Target, a TPR repeat protein from Shewanella (possibly a single domain of it): MQLNGDEMENWQQLMNSGNQHFKEAAWLDAQYCYQQAVSLIENEWSHQLSDRELLFAWIAGMHNLAHLYESQHQSEMALHYLKHAHKQVQTLSADDSVCAEVRSSAFNSLSLTIPPLLDFAKRHPICDDCVSALEDTAASLGGQSSALH

Starting antibody Fv: VH: DVQLQESGPSLVKPSQTLSLTCSVTGDSSGSGAWSWIRKFPGNRLEYMGYVGFRLIPEYNPSLKSRISITRDTSKNQYYLDLNSVTTEDTATYYCANRNTDYWGQGTLVTVSA VL: DIVLTQSPATLSVTPGNSVSLSCRASQSVFHNLHWYQQKSHESPRLLIKYVVYRESGIPSRFRGRGRGTRFRLSINSVETEDFGMYFCQQSQFFPYTFGGGTKLEIK

Predicted complex (target, then binder):
Amino acid sequence: MQLNGDEMENWQQLMNSGNQHFKEAAWLDAQYCYQQAVSLIENEWSHQLSDRELLFAWIAGMHNLAHLYESQHQSEMALHYLKHAHKQVQTLSADDSVCAEVRSSAFNSLSLTIPPLLDFAKRHPICDDCVSALEDTAASLGGQSSALH
Amino acid sequence: DVQLQESGPSLVKPSQTLSLTCSVTGDSSGSGAWSWIRKFPGNRLEYMGYVGFRLIPEYNPSLKSRISITRDTSKNQYYLDLNSVTTEDTATYYCANRNTDYWGQGTLVTVSA
Amino acid sequence: DIVLTQSPATLSVTPGNSVSLSCRASQSVFHNLHWYQQKSHESPRLLIKYVVYRESGIPSRFRGRGRGTRFRLSINSVETEDFGMYFCQQSQFFPYTFGGGTKLEIK
């Protein structure tokens, strides 16, 4: 069903609708819902970089799109979204122009962006150096967390 | 209402740098990523690239290292720099959000000696 | 880069008749194909996202269909306000690319 754009849906409603369409294998409707949700999240997030809920929602949106593409046997696009999520979060974690709270939140969120890439690598070949780099970063997160205690 | 407005010179000499500014005003203008698109004489459109808020910019390979898209977070402004222009860079330049839902009015830039 | 080929380059139609505009991609863009309208002296206007989803305020006489490499935009009962340029655009892989356009003009 195509909705007219006369009423504004929030990103939570769009994400939920996307998930329902995904369960029903309505791939195009799911893609549309996820893309619109991501657009709204990016809009709000640009005004509130420290909002962890928006960061997590953005990552979830990227991962939902990746799963959607993988379910349709488009592994290149699935990898694109998984890598995009990881690279953007990694870049934010090292961005000296933002406050330390934002950098720390992004760094901790690498625990969300790395496992799906490693799991993807089990199902589809990606370069060995890429996998090793992800595993090294994952090990660093574990050591970093221990050091904070 | 979202409003995007391009500004900058309308005439640039060959070999110089074309510099344009996109100013964004209004509610809902806060897309996290902004793009530049140009329309050549003869109606050919080219997506030049985008930059996001703290996102890695992506540039059309056809522009090589000539292009830079940057932002000023304090002014809600986005910038295009295109180096070493030639007459083939004569076009109407538009700023838009990354997904091109919202477009500016466009500014014609002529590259001529 | 993914090349989008639009045909015909010019389409002349009497208001009230229906038309179909073609966009062909050099490789599969799945459903990541969008349609824009541009009237004289105006900025491009997004009509349809992801092949089939009309944007807010776009009349139901505009319909898209297709998948993969072949796409069409149909305009049922063309109105005088519909004349202008129509572009397809793909967003499967960067750089995003546009078709060369179809000019819809009065017959």
């Amino acid at each position: 069903m195509q909705l007219n754009g006369d009423e504004m849906e929030n990103w939570q409603q769009l994400m939920n609708s996307g998930n329902q369409h995904f369960k029903e294998a309505a791939w195009l409707d799911a893609q549309y819902c996820y893309q619109q949700a991501v657009s709204l999240i990016e809009n709000e997030w640009s005004h509130q970089l420290s909002d962890r809920e928006l960061l997590f929602a953005w990552i979830a949106g990227m991962h939902n799109l990746a799963h959607l593409y993988e379910s349709q046997h488009q592994s290149e696009m699935a990898l694109h979204y998984l890598k995009h999520a990881h690279k953007q979060v990694q870049t934010l974690s090292a961005d000296d122009s933002v406050c330390a709270e934002v950098r720390s939140s992004a760094f901790n969120s690498l625990s969300l962006t790395i496992p799906p890439l490693l799991d993807f690598a089990k199902r589809h070949p990606i370069c060995d150096d890429c996998v090793s780099a992800l595993e090294d970063t994952a090990a660093s997160l574990g050591g970093q967390s221990s050091a904070l205690h | 209402d979202v409003q995007l407005q391009e500004s900058g010179p309308s005439l640039v000499k060959p070999s110089q740098t074309l510099s344009l500014t996109c100013s964004v005003t209004g509610d809902s203008s806060g897309s996290g990523a902004w793009s530049w698109i140009r329309k050549f004489p003869g109606n050919r459109l080219e997506y030049m690239g985008y930059v996001g808020f703290r996102l890695i910019p992506e540039y059309n390979p056809s522009l090589k290292s000539r292009i830079s898209i940057t932002r000023d977070t304090s002014k809600n402004q986005y910038y295009l720099d295109l180096n070493s222009v030639t007459t083939e860079d004569t076009a109407t330049y538009y700023c838009a959000n990354r997904n091109t839902d919202y477009w500016g009015q466009g500014t014609l830039v002529t590259v001529s000696a | 880069d993914i090349v989008l080929t639009q045909s015909p380059a010019t389409l002349s139609v009497t208001p009230g008749n229906s038309v179909s505009l073609s966009c062909r991609a050099s490789q599969s863009v799945f459903h990541n194909l969008h349609w824009y309208q541009q009237k004289s002296h105006e900025s491009p206007r997004l009509l349809i996202k992801y092949v089939v989803y009309r944007e807010s305020g776009i009349p139901s006489r505009f319909r898209g269909r297709g998948r993969g490499t072949r796409f069409r935009l149909s305009i049922n009962s063309v109105e005088t306000e519909d004349f202008g340029m129509y572009f397809c655009q793909q967003s499967q892989f960067f750089p995003y690319t546009f078709g060369g356009g179809t000019k819809l003009e009065i017959k």

The site is mostly helical. In the starting model, VL covers target Leu28 to Gln36 and reaches Tyr69, Gln74 and Met77, while VH meets Glu42, Asn43, Ser46, Leu49 and Thr91. Binder residues are labelled VH or VL and numbered sequentially along each chain, not by an antibody scheme; all other residues are the target's. Every structure and binding outcome here is computed, and none is measured. Each variant is built on and compared with the best design so far, called the reference.

## Variant 1: VL position 92

VL Q92F gives a predicted loss of binding. In the reference, this CDR-L3 glutamine hydrogen-bonds to Gln74 and lies against Met77. Phenylalanine is bulkier and has no polar group, so it may suit this partly polar spot poorly, but the variant cannot be placed reliably enough to read its contacts. VL Gln92 stays.

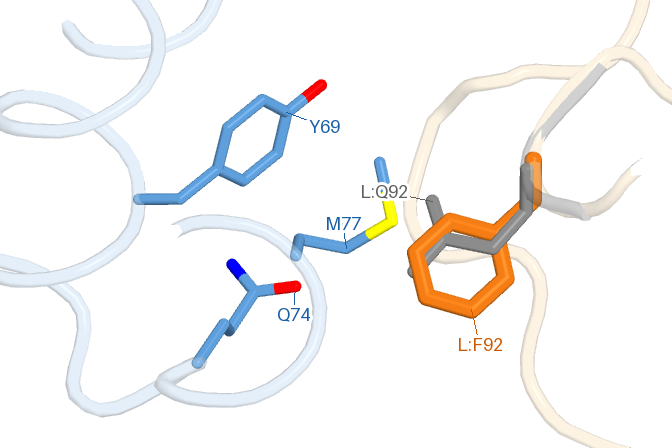
VL Q92F near target Tyr69, Gln74 and Met77, with the old side chain in gray, the new one in orange and target residues in blue. Here and below, any dashes link polar atoms that lie close in one sampled model; a bond that most other predictions lack is treated as absent in the text.

## Variant 2: VL position 53

With VL Y53R, predicted binding is sharply reduced. The CDR-L2 tyrosine rests its ring against Leu28 and Tyr32 and hydrogen-bonds to Asp29. Arginine could pair with the aspartate, but its flexible, charged chain is probably a poor substitute for the ring. No dependable model of the complex emerges, and the tyrosine is retained.

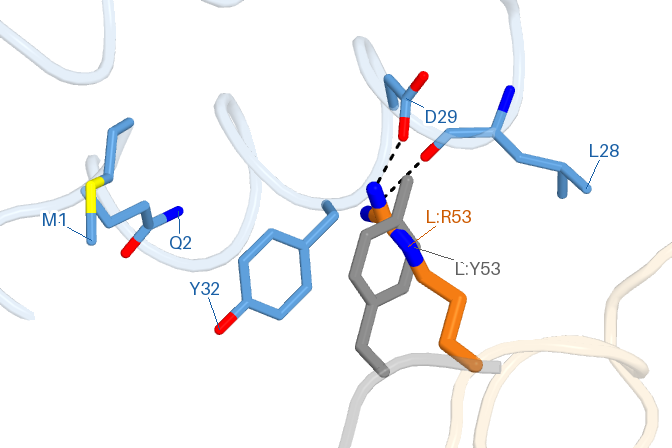
VL Y53R with target Leu28, Asp29 and Tyr32.

## Variant 3: VH position 30

VH G30R leaves predicted binding essentially unchanged. The CDR-H1 glycine uses its backbone to hydrogen-bond with Asn43 and Ser46, whereas the arginine only grazes Ser39 and Leu40. Those bonds appear dispensable, and the long side chain finds no firm partner. The edit is dropped.

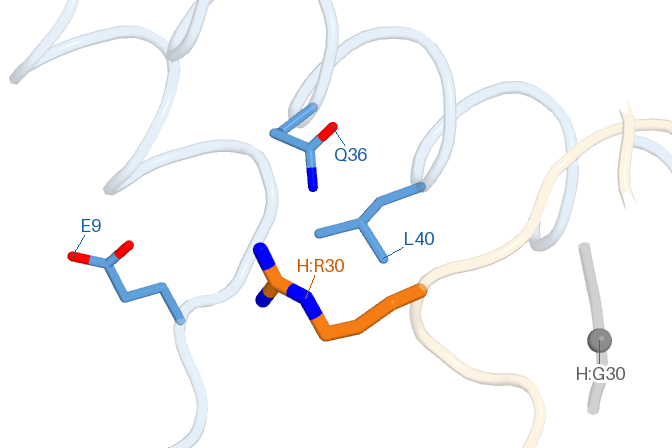
VH G30R with target Glu9, Gln36 and Leu40, the old binder superimposed on the new pose.

## Variant 4: VH position 54

VH R54Y brings a predicted gain. The CDR-H2 arginine merely brushes Leu49 and Gln88. Tyrosine settles against Leu49, Leu92, Asp95 and Val98, hydrogen-bonds to Asp95 and makes a backbone hydrogen bond with Gln88. Fuller coverage of this largely hydrophobic patch plausibly outweighs the loss of packing between VL Phe93 and Met77. This variant becomes the reference.

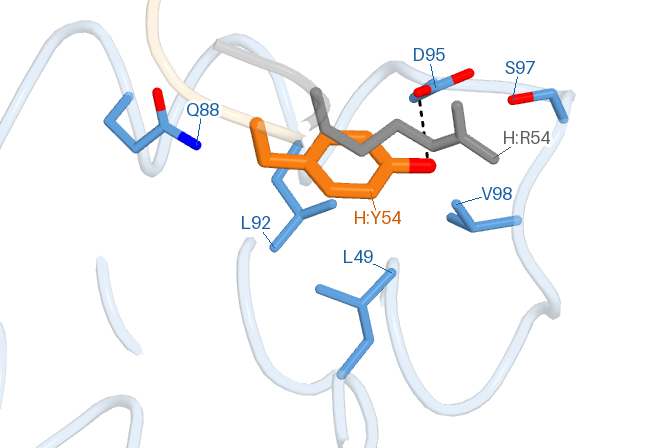
VH R54Y among target Leu49, Gln88, Leu92, Asp95 and Val98.

## Variant 5: VL position 31

Predicted binding is improved by VL H31Y. Histidine at this CDR-L1 position contacts Leu28, and tyrosine extends the contact to Trp27. Nearby, VL Phe30 gains packing against Tyr69 and VL Val52 against Leu28. The larger ring seems to match the exposed nonpolar surface better and may help seat its neighbours. The edit is carried forward.

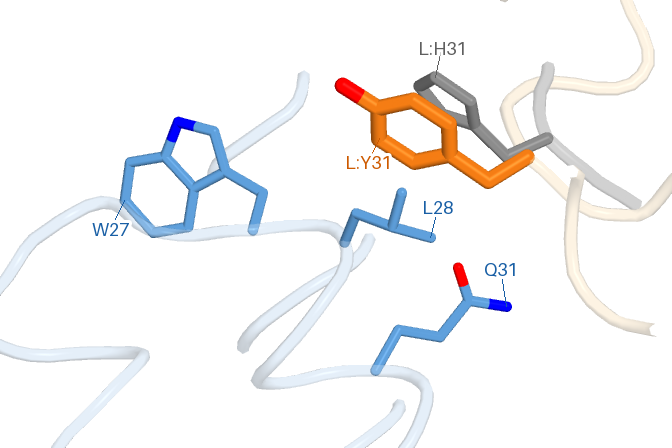
VL H31Y beside target Trp27, Leu28 and Gln31.

## Variant 6: VH positions 30 and 54, VL position 30

VH G30S/Y54R with VL F30M makes no appreciable difference to predicted binding. VH Ser30, like the glycine in the current reference, hardly engages the target. Restoring VH Arg54 exchanges contacts with Leu92 and Asp95 for packing on Leu49 and Val98 and a hydrogen bond to Ser97, while VH Phe53 picks up Leu49. VL Met30 keeps the phenylalanine's contacts with Tyr69, Gln72 and Gln74 but not Leu68.

Given variant 4, a loss might be expected. The arginine is better seated here than at the start, or the other edits may compensate. The reference stands.

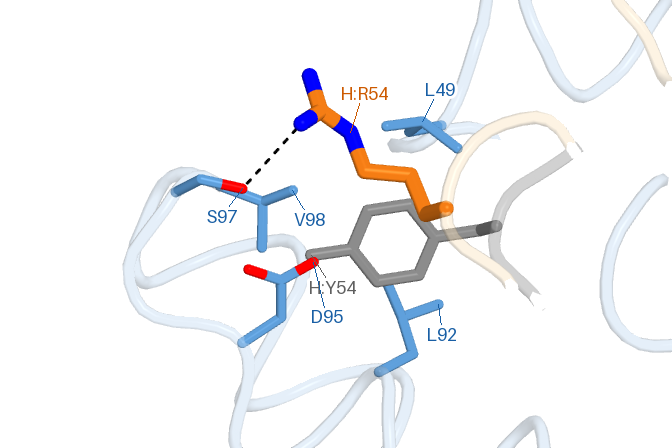
VH Y54R with target Leu49, Leu92, Asp95, Ser97 and Val98.

## Variant 7: VH position 99, VL positions 30 and 92

For VH N99Y with VL F30M/Q92N, predicted binding holds level. In CDR-H3, tyrosine turns a glancing contact with Ser39 into packing, although VH Phe53 loses its contact with Glu42. VL Met30 again gives up Leu68, and the shorter VL Asn92 trades packing on Met77 for a hydrogen bond to Tyr69. These exchanges may cancel or may each be minor. None of the edits is adopted.

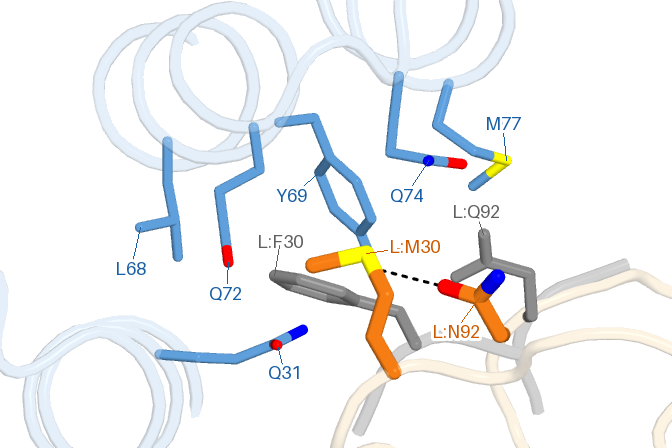
VL F30M/Q92N near target Leu68, Tyr69, Gln72, Gln74 and Met77.

## Variant 8: VL position 92

VL Q92F, now on the updated reference, again gives a predicted loss. Both glutamine and phenylalanine lie against Met77 here, so no broken hydrogen bond accounts for the result. VL Tyr31 does lose Trp27, which suggests that the bulky ring disturbs the seating of VL, though the contacts do not settle the cause. The glutamine remains.

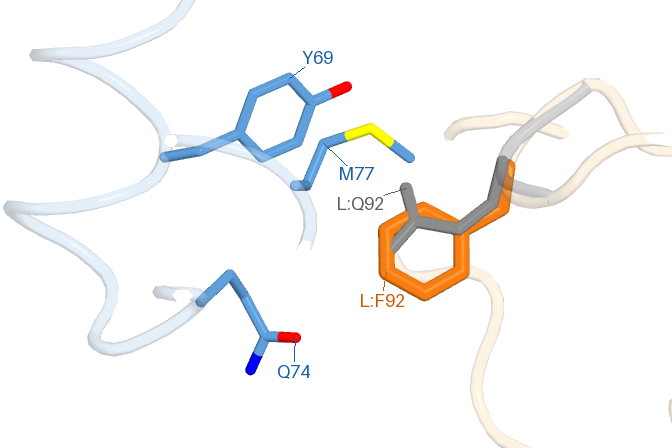
VL Q92F in the updated binder, with target Tyr69, Gln74 and Met77.

## Variant 9: VH position 30, VL positions 50 and 53

Combining VH G30S with VL Y50V/Y53H yields neither a predicted gain nor a loss. VH Ser30 remains peripheral. VL Tyr50 spans Gln31, Tyr32 and Gln35, whereas the smaller valine contacts Leu28 and Tyr32, and VL Asn32 gains a hydrogen bond to Gln35. VL His53 reproduces the tyrosine's packing on Leu28 and Tyr32 and its hydrogen bond to Asp29, consistent with a preference for a ring bearing a polar group. The reference is kept.

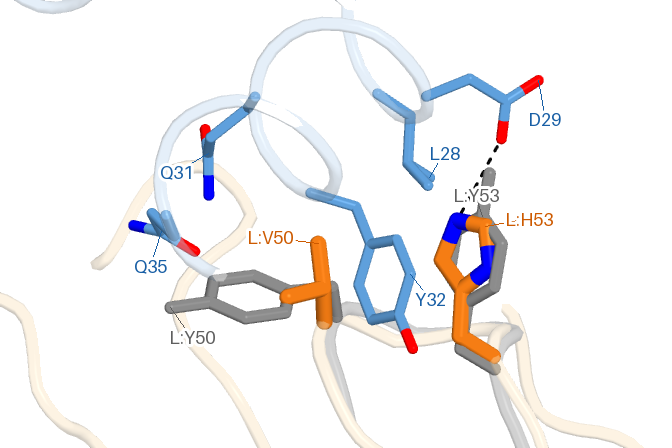
VL Y50V/Y53H with target Leu28, Asp29, Gln31, Tyr32 and Gln35.

## Variant 10: VH positions 31 and 53, VL position 53

A large predicted loss follows from VH S31R/F53L with VL Y53K. VH Arg31 lacks the serine's backbone hydrogen bond to Asn43, while VH Leu53 preserves the phenylalanine's contacts with Glu42, Trp45 and Trp58. VL Lys53 forms a salt bridge with Asp29 and still meets Tyr32, but leaves Leu28. The binder also shifts on the target, and VL Tyr31 parts from Trp27.

The edits cannot be separated, but the resemblance to variant 2 points to VL position 53, where a positive charge seems unable to replace the ring. The set is discarded.

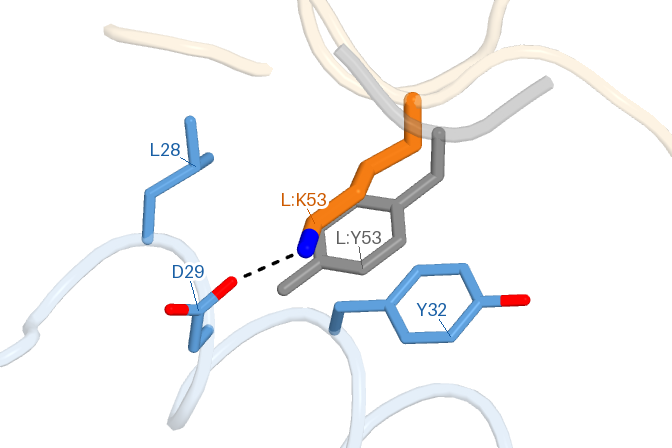
VL Y53K with target Leu28, Asp29 and Tyr32.

## Variant 11: VL position 93

Predicted binding is about the same with VL F93I. The CDR-L3 phenylalanine lies against Glu76 and Met77 in the reference, and isoleucine only skims Met77, so this packing appears to contribute little. VL Tyr31 loses Trp27 here too, indicating that this contact alone may not explain the earlier predicted losses. VL Phe93 is retained.

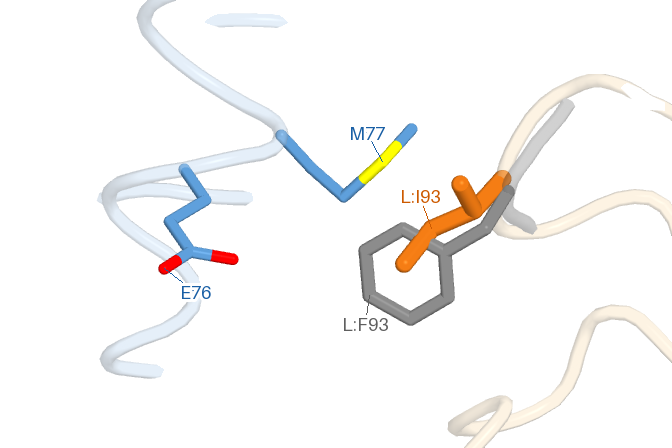
VL F93I near target Glu76 and Met77.

## Variant 12: VH positions 31 and 33, VL position 30

VH S31G/A33Y with VL F30M improves predicted binding. In CDR-H1, alanine at VH position 33 has no consistent partner, whereas tyrosine packs against Glu42 and His84 and hydrogen-bonds to the histidine. VH Gly31 gives up the backbone bond to Asn43 and sits loosely by Glu42, Asn43 and Ser46. VL Met30 holds Tyr69, Gln72 and Gln74 without Leu68, and VL Gln92 gains a hydrogen bond to Tyr69.

The new tyrosine, which offers both a broad surface and a polar tip, is a plausible contributor, but no variant isolates it. All three edits enter the reference.

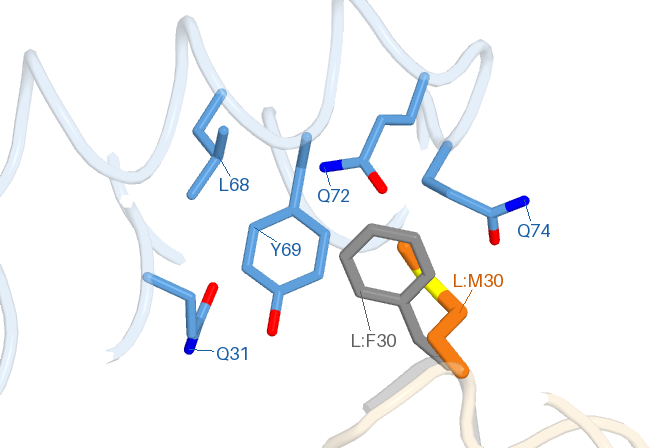
VL F30M with target Leu68, Tyr69, Gln72 and Gln74.

## Variant 13: VH position 54

VH Y54L has little effect on predicted binding. The tyrosine now lies against Trp45, Leu49 and Leu92, and leucine contacts Gln88 and Leu92 instead. Elsewhere, VH Tyr33 loses its packing on His84 and VH Ile56 its packing on Lys87. Nonpolar contact with this patch seems sufficient without a ring or hydroxyl. The tyrosine stays.

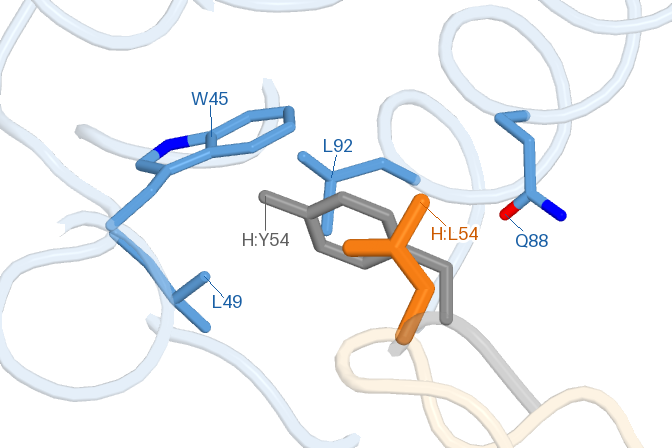
VH Y54L among target Trp45, Leu49, Gln88 and Leu92.

## Variant 14: VH position 56

With VH I56S, predicted binding is again unchanged. The CDR-H2 isoleucine rests on Lys87, Gln88 and Thr91, while serine scarcely reaches Thr91. Packing against these polar residues probably adds little. The edit is not adopted.

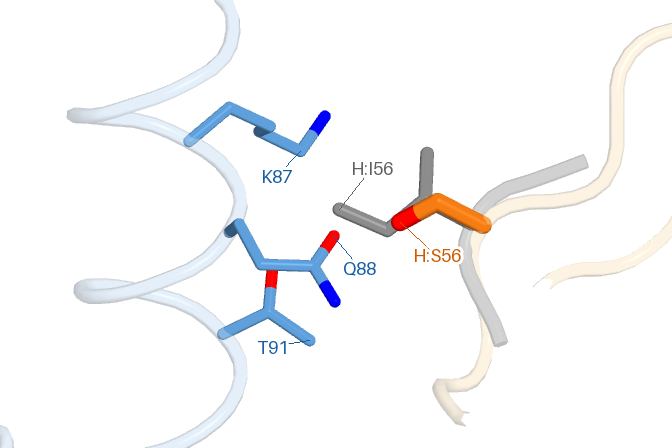
VH I56S with target Lys87, Gln88 and Thr91.

## Final design

The best design is variant 12, which carries VH S31G/A33Y/R54Y and VL F30M/H31Y. Its interface is modelled with confidence, and its predicted binding is greatly improved over the start.

Final Fv: VH: DVQLQESGPSLVKPSQTLSLTCSVTGDSSGGGYWSWIRKFPGNRLEYMGYVGFYLIPEYNPSLKSRISITRDTSKNQYYLDLNSVTTEDTATYYCANRNTDYWGQGTLVTVSA VL: DIVLTQSPATLSVTPGNSVSLSCRASQSVMYNLHWYQQKSHESPRLLIKYVVYRESGIPSRFRGRGRGTRFRLSINSVETEDFGMYFCQQSQFFPYTFGGGTKLEIK

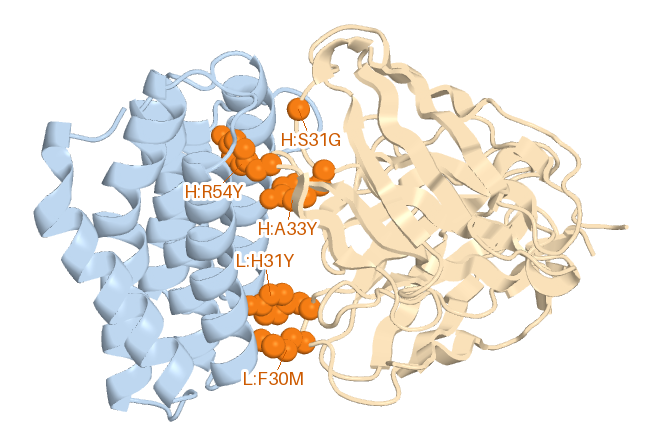
The final complex, with the target in pale blue, the binder in pale orange and side chains that differ from the start as orange spheres.

## What the target favors

The predictions favor aromatic coverage of the surface formed by Trp27, Leu28 and Tyr32. Tyrosine is preferred to histidine at VL position 31. VL position 53 appears to need a ring that can also hydrogen-bond to Asp29: tyrosine or, in the combination tried, histidine. Around these, VL Asn32, Lys49 and Tyr50 engage Gln31, Tyr32, Gln35, Gln36 and Tyr69, though only the last of these VL positions is varied.

On the VH side, the models favor tyrosine or leucine at position 54, against the hydrophobic patch around Leu92. They also support VH Tyr33 facing Glu42 and His84, but only alongside VH Gly31 and VL Met30. VH positions 30 and 56 and VL position 93 tolerate the substitutions tried.

The predictions argue against phenylalanine at VL position 92, where a polar amide is accommodated, and most strongly against replacing the ring at VL position 53 with a long, positively charged side chain, even one that reaches Asp29.